Sequence changes in a minibinder against a gamma-glutamyl AIG2-like cyclotransferase

The target is a gamma-glutamyl AIG2-like cyclotransferase from Gammaproteobacteria.

Target sequence: MTCYYFAYGSNMNVERMRERGLTVVSSQLGKISDCELLFDKAAHNDPGASYANIGYRQGGIVEGVLHELVDVSNIALLDHFEGTPIRYSRECYPVETVGGTMIAAWVYVANPGHRQAGLRPRRWYLEHLLCGESYLTPSYFAKLTKTRCIDEVV

Starting binder sequence: MTRRQRRQARRQSRQARRIARRAARRFERFERRGGPSIAQKVAYTKQLTAEVLPNLEAYLILLDLLFPA

The predicted pose of the binder on its target:
């Protein structure tokens, strides 16, 4: 039985998914309402750096890549790479597709104890998100490219 | 937090980073030995994380070293 996974972070990069042994049947643009993209999951190995997260924001939209996974065993593998239930919890969200259909999908949300304000992603990490360009709307992608990274001058 | 508490926390954090980096280097060497399968890599990372787990901070650092989210 296939299952759906919504990636708003580095797993928008399909090659990263394949390298991790995930079997993706299809990928498409998805949107989650009343959320915002954050970079507030602390990278404990790299002080000051962060990974992607989502949080509540009335009226906000998060775009991402909705992956159809071949079976539920892929979720166990994702949990391993996401460090669930320690770093991220896995939640179920309604995700809107391009045609307006709502699909229930797994989403990883950073546990509160790992969130920290004022952090920024590394450039290399953001580049994984930018691999989602062909799926994302042009306006969302443009905003994503403007993300400030920790290793930028100024 | 007091000054004493902050110094103790920094020492603990340095120790945790050392523990995590040693485990990550073991994983790096494992990867280089001939290209283990994904299943073999997953099994070894589970072993390494279990060994480190008694130091929770090291465990969290190791997770982020092995699996950038």
């Amino acid at each position: 039985m296939t299952c759906y996974y919504f990636a708003y972070g580095s797993n928008m990069n399909v090659e990263r998914m394949r390298e991790r042994g995930l079997t993706v049947v299809s990928s498409q643009l998805g949107k989650i309402s009343d959320c915002e993209l954050l970079f507030d999951k602390a990278a404990h190995n790299d002080p000051g750096a962060s990974y992607a997260n989502i949080g509540y924001r009335q009226g906000g939209i998060v775009e991402g890549v909705l992956h159809e996974l071949v079976d539920v065993s892929n979720i166990a593998l994702l949990d391993h790479f996401e460090g669930t239930p320690i770093r991220y919890s896995r939640e179920c969200y309604p995700v809107e597709t391009v045609g307006g259909t709502m699909i229930a999908a797994w989403v990883y949300v950073a546990n509160p104890g790992h969130r920290q304000a004022g952090l920024r992603p590394r450039r290399w990490y953001l580049e994984h998100l930018l691999c989602g360009e062909s799926y994302l709307t042009p306006s969302y992608f443009a905003k994503l490219t403007k993300t400030r990274c920790i290793d930028e001058v100024v | 937090m007091t000054r004493r508490q902050r110094r103790q926390a920094r020492r603990q954090s340095r120790q945790a980073r050392r523990i995590a980096r040693r485990a990550a280097r073991r994983f790096e060497r494992f990867e280089r030995r001939g290209g283990p399968s994904i299943a073999q890599k997953v099994a070894y990372t589970k072993q390494l994380t279990a060994e480190v787990l008694p130091n929770l901070e090291a465990y969290l650092i190791l997770l982020d070293l092995l699996f950038p989210a």

All structures and effects on binding are computed predictions, presumably plausible but never measured.

The first mutant changes the binder's last residue, Ala69, to Glu. The alanine touches target Tyr51 and Tyr88, and its backbone hydrogen bonds to Ser10 and Tyr125. Predicted binding is stronger, and this mutant becomes the parent sequence, the basis for subsequent changes and comparisons. Glu69 keeps those bonds and the contact with target Tyr88. Its greater bulk may outweigh the like charge of nearby target Glu82, although contacts also shift elsewhere.

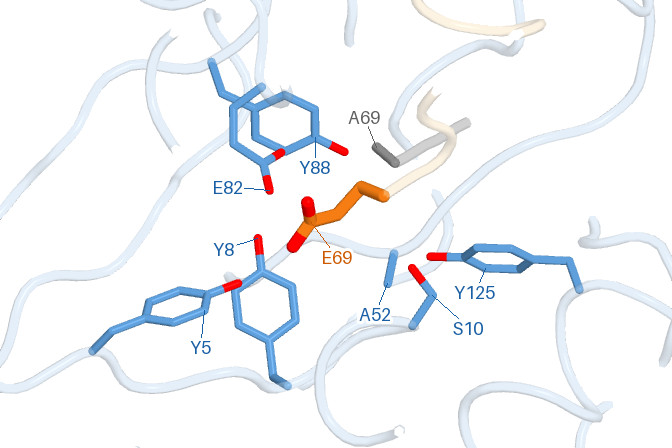
Ala69 to Glu, with the old side chain gray, the new one orange and target residues blue, including Ser10, Glu82 and Tyr88. The close-ups each come from a single predicted structure, whose polar contacts are dashed; the text goes by what most predictions agree on, which may be fewer bonds.

The second mutant combines Ser13 to Arg, Thr45 to Ser and Glu69 to Phe. Ser13 has no steady contact, Thr45 hydrogen bonds to target His80, and Glu69 rests against target Tyr88. The combination strengthens predicted binding and is carried forward. Arg13 stays free and Ser45 preserves the bond, while Phe69 nestles among target Tyr8, Gly9, Tyr51, Ala52, Glu82, Tyr88 and Tyr108. Filling this aromatic pocket without charge repulsion plausibly helps, but this comparison cannot separate the changes.

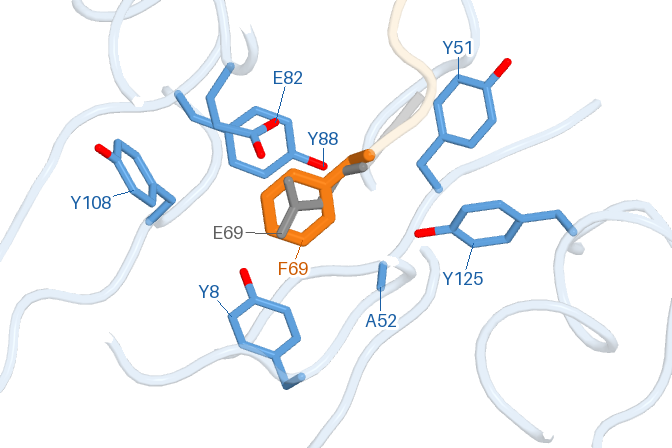
Glu69 to Phe, with target Tyr8, Tyr51, Tyr88 and Tyr108.

Next come Ile38 to Gly, Leu66 to Gln and Phe67 to Tyr. Ile38 and Leu66 only graze the target around Arg20, whereas Phe67 lies against target Arg20, His80 and Phe81. Predicted binding is far weaker. No reliable complex emerges, so contacts cannot explain the loss, though glycine might destabilize the binder's second helix.

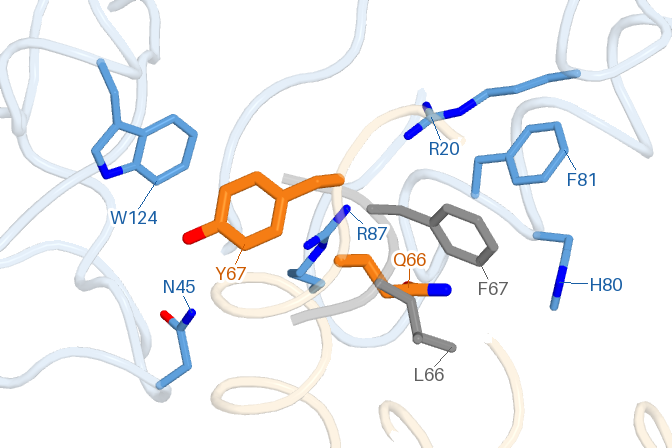
Phe67 to Tyr and Leu66 to Gln, overlaid on the parent pose, with target Arg20, His80 and Phe81.

Leu60 to His replaces a side chain on the binder's third helix that touches target His44, Ile86, Arg87 and His114. This mutant is predicted to bind more weakly. His60 hydrogen bonds to target Arg87 but leaves Ile86, and binder Phe67 loses its backbone bond to the same arginine. The new polar contacts apparently do not repay those losses.

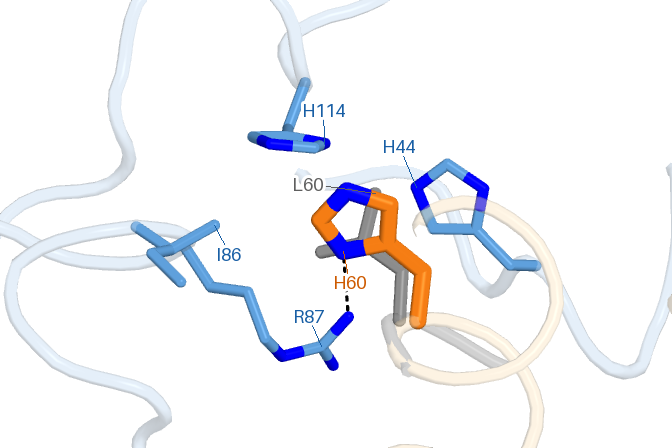
Leu60 to His, with target His44, Ile86, Arg87 and His114.

The fifth mutant carries Lys46 to Glu, Leu63 to Thr and Phe69 to Glu. In the parent sequence, Lys46 touches target His80, Leu63 meets target Gly83 and Arg87, and Phe69 fills the pocket. Predicted binding weakens sharply. Glu46 retains its contact, but Thr63 loses target Gly83 and a backbone bond to Arg87, and Glu69 gives up most of the pocket packing. Losses at both sites probably add up.

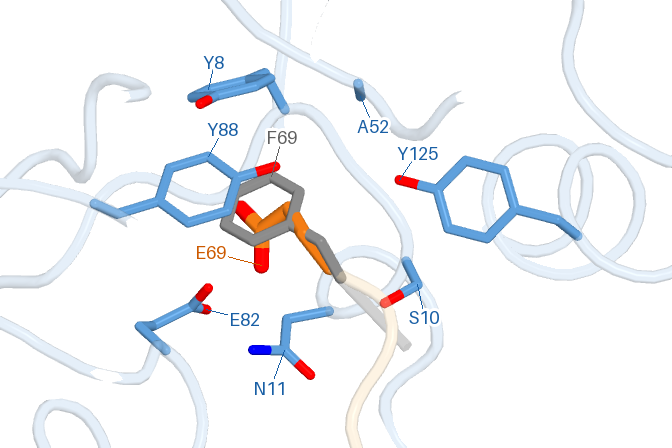
Phe69 to Glu, with target Tyr8, Ser10, Glu82 and Tyr88.

Leu56 to Val shortens a binder side chain that rests on target Ile86. The result is weaker predicted binding. Valine scarcely reaches that isoleucine, and binder Phe67 loses contact with target His80, suggesting that leucine's length helps seat the third helix.

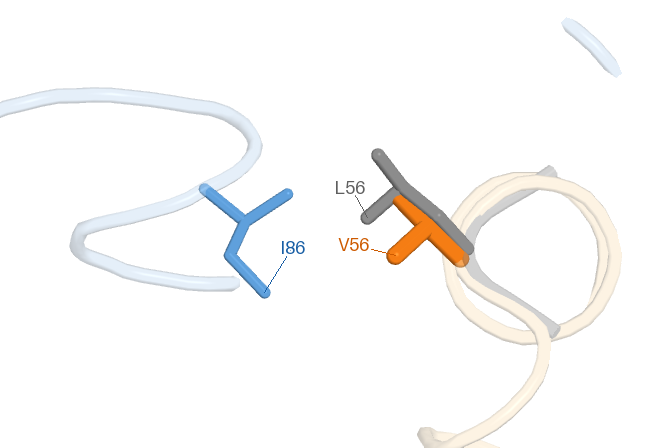
Leu56 to Val, with target Ile86.

Phe69 to Met exchanges the ring in the target's tyrosine-lined pocket for a flexible chain. Predicted binding is essentially unchanged, and the parent sequence keeps Phe69. Methionine retains target Tyr8, Glu82 and Tyr88 as neighbors, along with the backbone bonds to Ser10. A sizeable nonpolar side chain therefore seems sufficient, even without a ring.

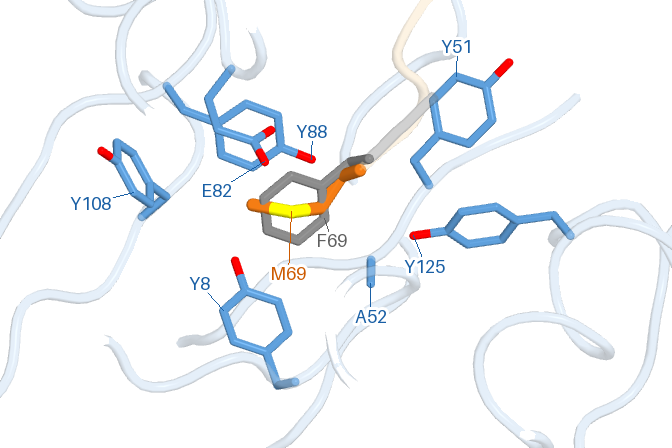
Phe69 to Met, with target Tyr8, Tyr51, Glu82 and Tyr88.

The eighth mutant joins Tyr59 to Phe, Leu60 to Asp and Leu63 to Thr. Between them, the original residues cover target His44, Gly83, Ile86, Arg87 and His114. Binding is predicted to be much weaker, and the binder cannot be placed with confidence. Making both leucines polar may spoil the helix's binding face, but no single change can be blamed.

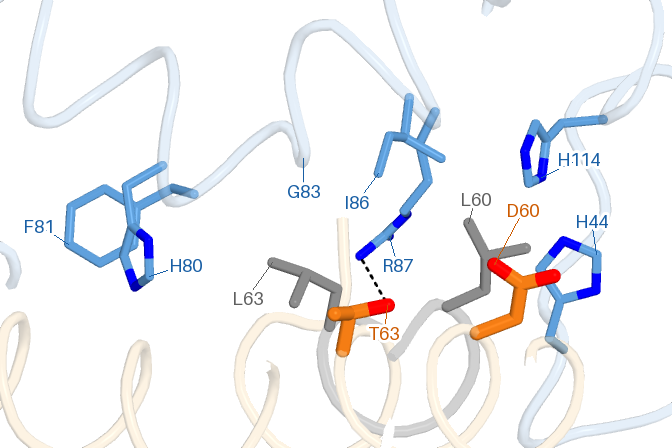
Leu60 to Asp and Leu63 to Thr, with target His44, Gly83, Ile86 and Arg87.

Lys46 to Glu is then paired with Leu60 to Asp. The lysine touches target His80, and the leucine spans target His44, Ile86, Arg87 and His114. Together the changes weaken predicted binding. The histidine contacts all persist, but Asp60 no longer reaches target Ile86 or Arg87. As with histidine at this position, lost nonpolar packing is a likely contributor.

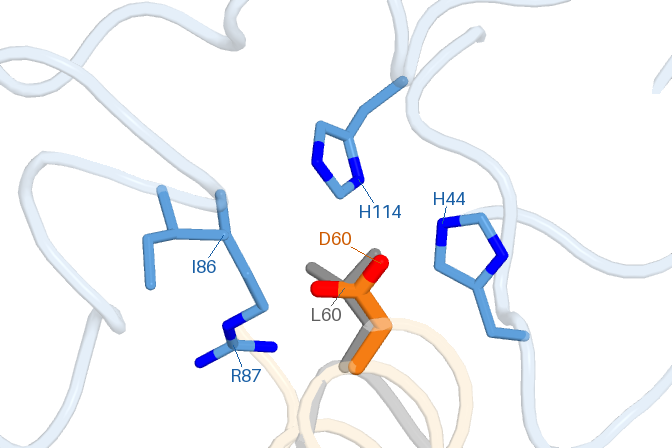
Leu60 to Asp, with target His44, Ile86, Arg87 and His114.

The tenth mutant alters three aromatic residues: Tyr59 to Trp, Phe67 to Gln and Phe69 to Leu. Tyr59 sits on target Gly83 and Ile86, Phe67 on target Arg20, His80 and Phe81, and Phe69 in the pocket. Far weaker predicted binding follows. Trp59 leaves target Gly83, Gln67 hydrogen bonds to target His80 but loses Arg20, and Leu69 contacts target Lys41 and Arg87 while losing Tyr8 and Tyr108, among others. The fit may suffer in several places at once.

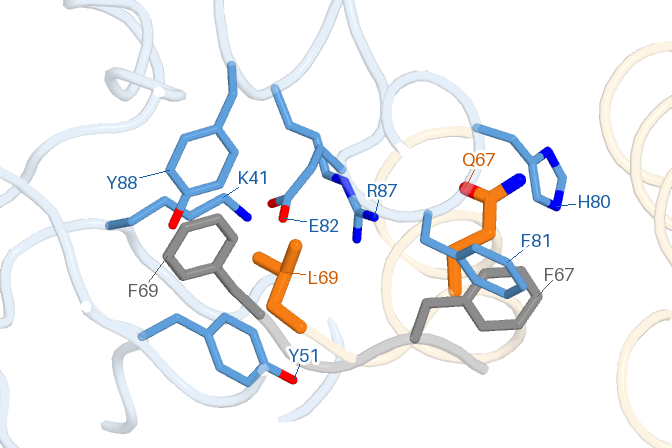
Phe69 to Leu and Phe67 to Gln, with target Tyr51, His80, Phe81 and Tyr88.

Another mutant combines Leu60 to Gln, Asp64 to Val and Phe69 to His. Leu60 and Phe69 supply the packing described above, while Asp64 forms salt bridges with target Lys41 and Arg87 and hydrogen bonds to the His44 backbone. Predicted binding is much weaker, with no dependable arrangement of the complex. Valine cannot form salt bridges, which may matter, although its effect is not isolated.

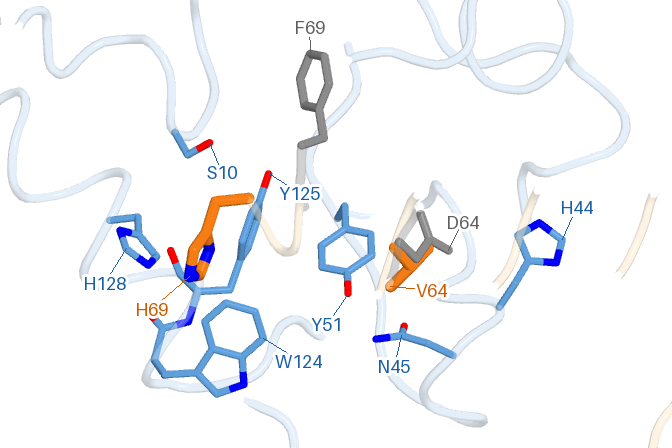
Phe69 to His and Asp64 to Val, overlaid on the parent pose, with target Ser10, His44, Asn45 and Tyr51.

The twelfth mutant changes binder Lys41 to Arg, Leu60 to Ser and Phe69 to Glu. The lysine has no lasting target contact, the leucine lies between target His44 and Ile86, and the phenylalanine occupies the pocket. These changes greatly weaken predicted binding. Arg41 merely brushes target Glu19, Ser60 touches only target His44, and Glu69 again approaches target Glu82. Reduced packing and charge repulsion are the probable causes.

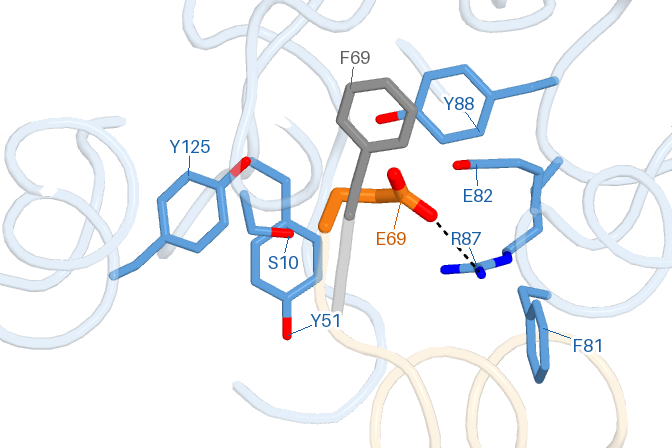
Phe69 to Glu, with target Ser10, Tyr51, Glu82 and Tyr88.

Lys46 to Leu, Leu60 to Asn and Phe67 to Glu are made together. Lys46 and Phe67 both touch target His80, and Leu60 covers the patch around target Ile86. The mutant is predicted to bind far more weakly. Its position on the target is too uncertain to interpret, though polar replacements for Leu60 and Phe67 could remove useful packing.

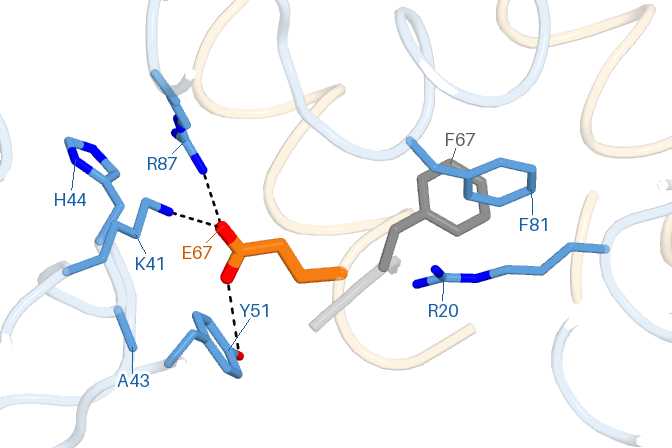
Phe67 to Glu, with target Arg20, Tyr51, Phe81 and Arg87.

Leu63 to Asp replaces a binder residue that lies against target Gly83 and Arg87. Predicted binding becomes far weaker. Asp63 gains a salt bridge with target Arg87, but loses Gly83 and the backbone bond to the arginine, and binder Leu60 parts from target Ile86 and Arg87. The charge pair presumably cannot offset the disturbed packing and the cost of removing water from aspartate.

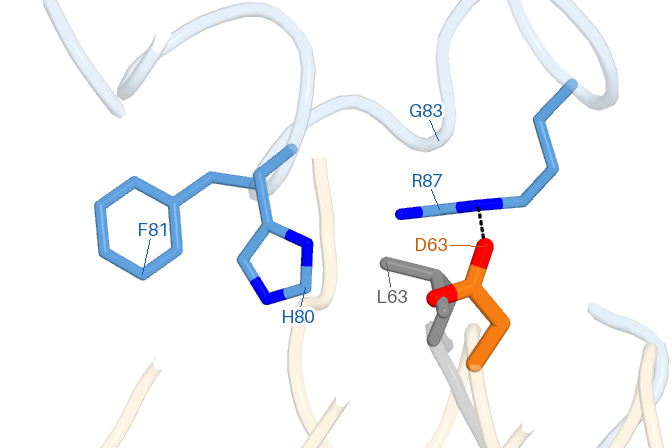
Leu63 to Asp, with target His80, Phe81, Gly83 and Arg87.

Phe69 to Glu is now made alone, replacing the ring that contacts target Tyr8, Tyr51, Tyr88 and Tyr108. Predicted binding is weaker. Glu69 keeps the backbone bonds to target Ser10 but packs only against Tyr88 and the like-charged Glu82. This supports a contribution from Phe69 in the second mutant, and suggests that accompanying changes deepen the losses in the fifth and twelfth.

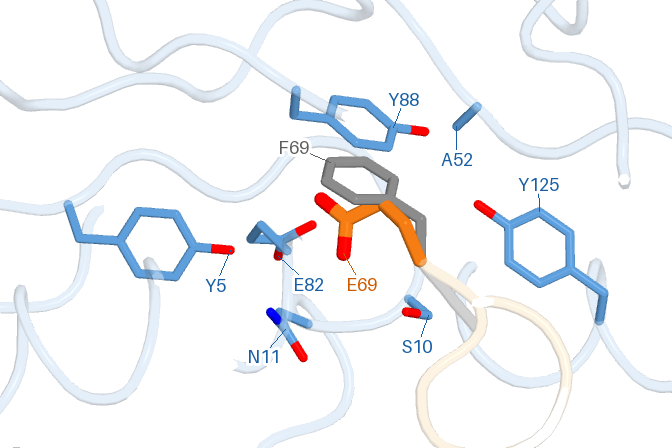
Phe69 to Glu, with target Ser10, Glu82, Tyr88 and Tyr125.

Ser45 to Tyr enlarges a residue on the binder's second helix that hydrogen bonds to target His80. The change weakens predicted binding. Tyrosine spreads over target Leu77, His80 and Phe81, but the hydrogen bond disappears, as does the contact between binder Thr49 and that histidine. A small hydroxyl side chain may let the helix sit more closely.

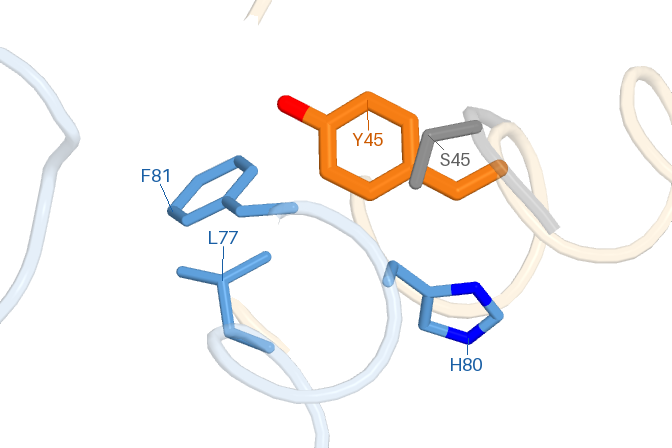
Ser45 to Tyr, with the parent overlaid on the mutant's pose, beside target Leu77, His80 and Phe81.

The seventeenth mutant pairs Gly35 to Arg with Leu65 to Glu. Gly35 lies in a binder loop without steady target contact, and Leu65 touches target Asn45. Predicted binding is stronger, and both changes are kept. Arg35 finds no stable partner, Glu65 hydrogen bonds to target Asn45, and binder Ile38 settles against target Glu19. The new bond is a plausible explanation, though neither change is tested alone.

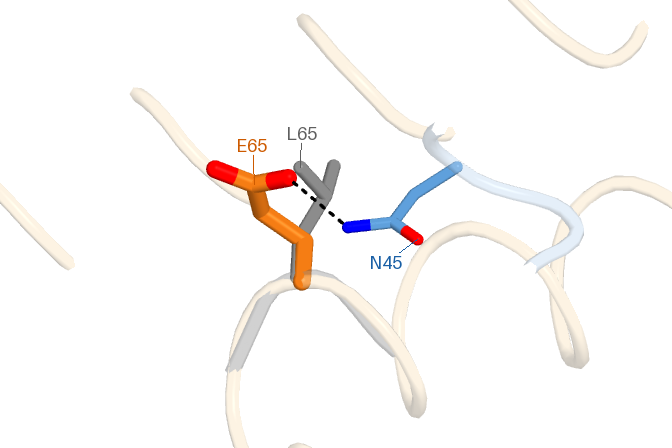
Leu65 to Glu, with target Asn45.

This last mutant is the best overall, with far stronger predicted binding than the starting binder and a confidently modelled interface. Its net changes are Ser13 to Arg, Gly35 to Arg, Thr45 to Ser, Leu65 to Glu and Ala69 to Phe.

Final binder sequence: MTRRQRRQARRQRRQARRIARRAARRFERFERRGRPSIAQKVAYSKQLTAEVLPNLEAYLILLDELFPF

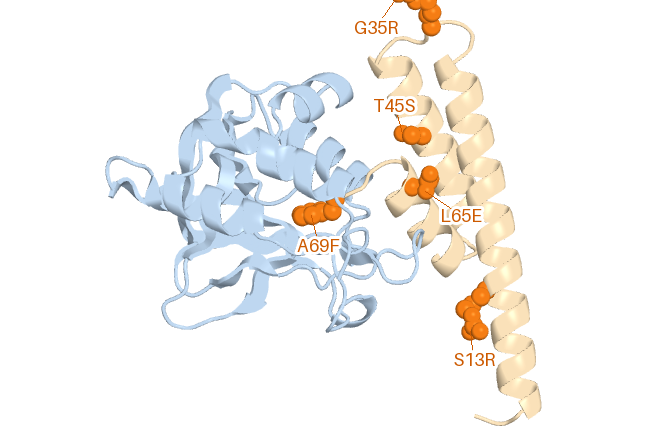
The final complex, with the target pale blue, the binder pale orange and side chains that differ from the start as orange spheres.

The predictions favor a binder that engages this target mainly through its third helix and tail. Position 69 prefers a large nonpolar side chain, Phe or Met, in the tyrosine-lined pocket, with its backbone bonded to target Ser10. Leucines at 56, 60 and 63 suit the surface around target Gly83, Ile86 and Arg87, each outperforming the replacement tested alone. The best design also retains Tyr59 on target Ile86, Phe67 on target His80 and Phe81, Pro68 on target Tyr51 and Trp124, and Asp64 between target Lys41 and Arg87, although their individual contributions are untested. A small hydroxyl side chain at 45 suits target His80, and Glu65 may help by pairing with target Asn45.

The predictions disfavor shortening those leucines or making them polar, placing a bulky tyrosine at 45, and leaving position 69 small or acidic. A new hydrogen bond or salt bridge to target Arg87 does not appear to compensate for lost nonpolar packing.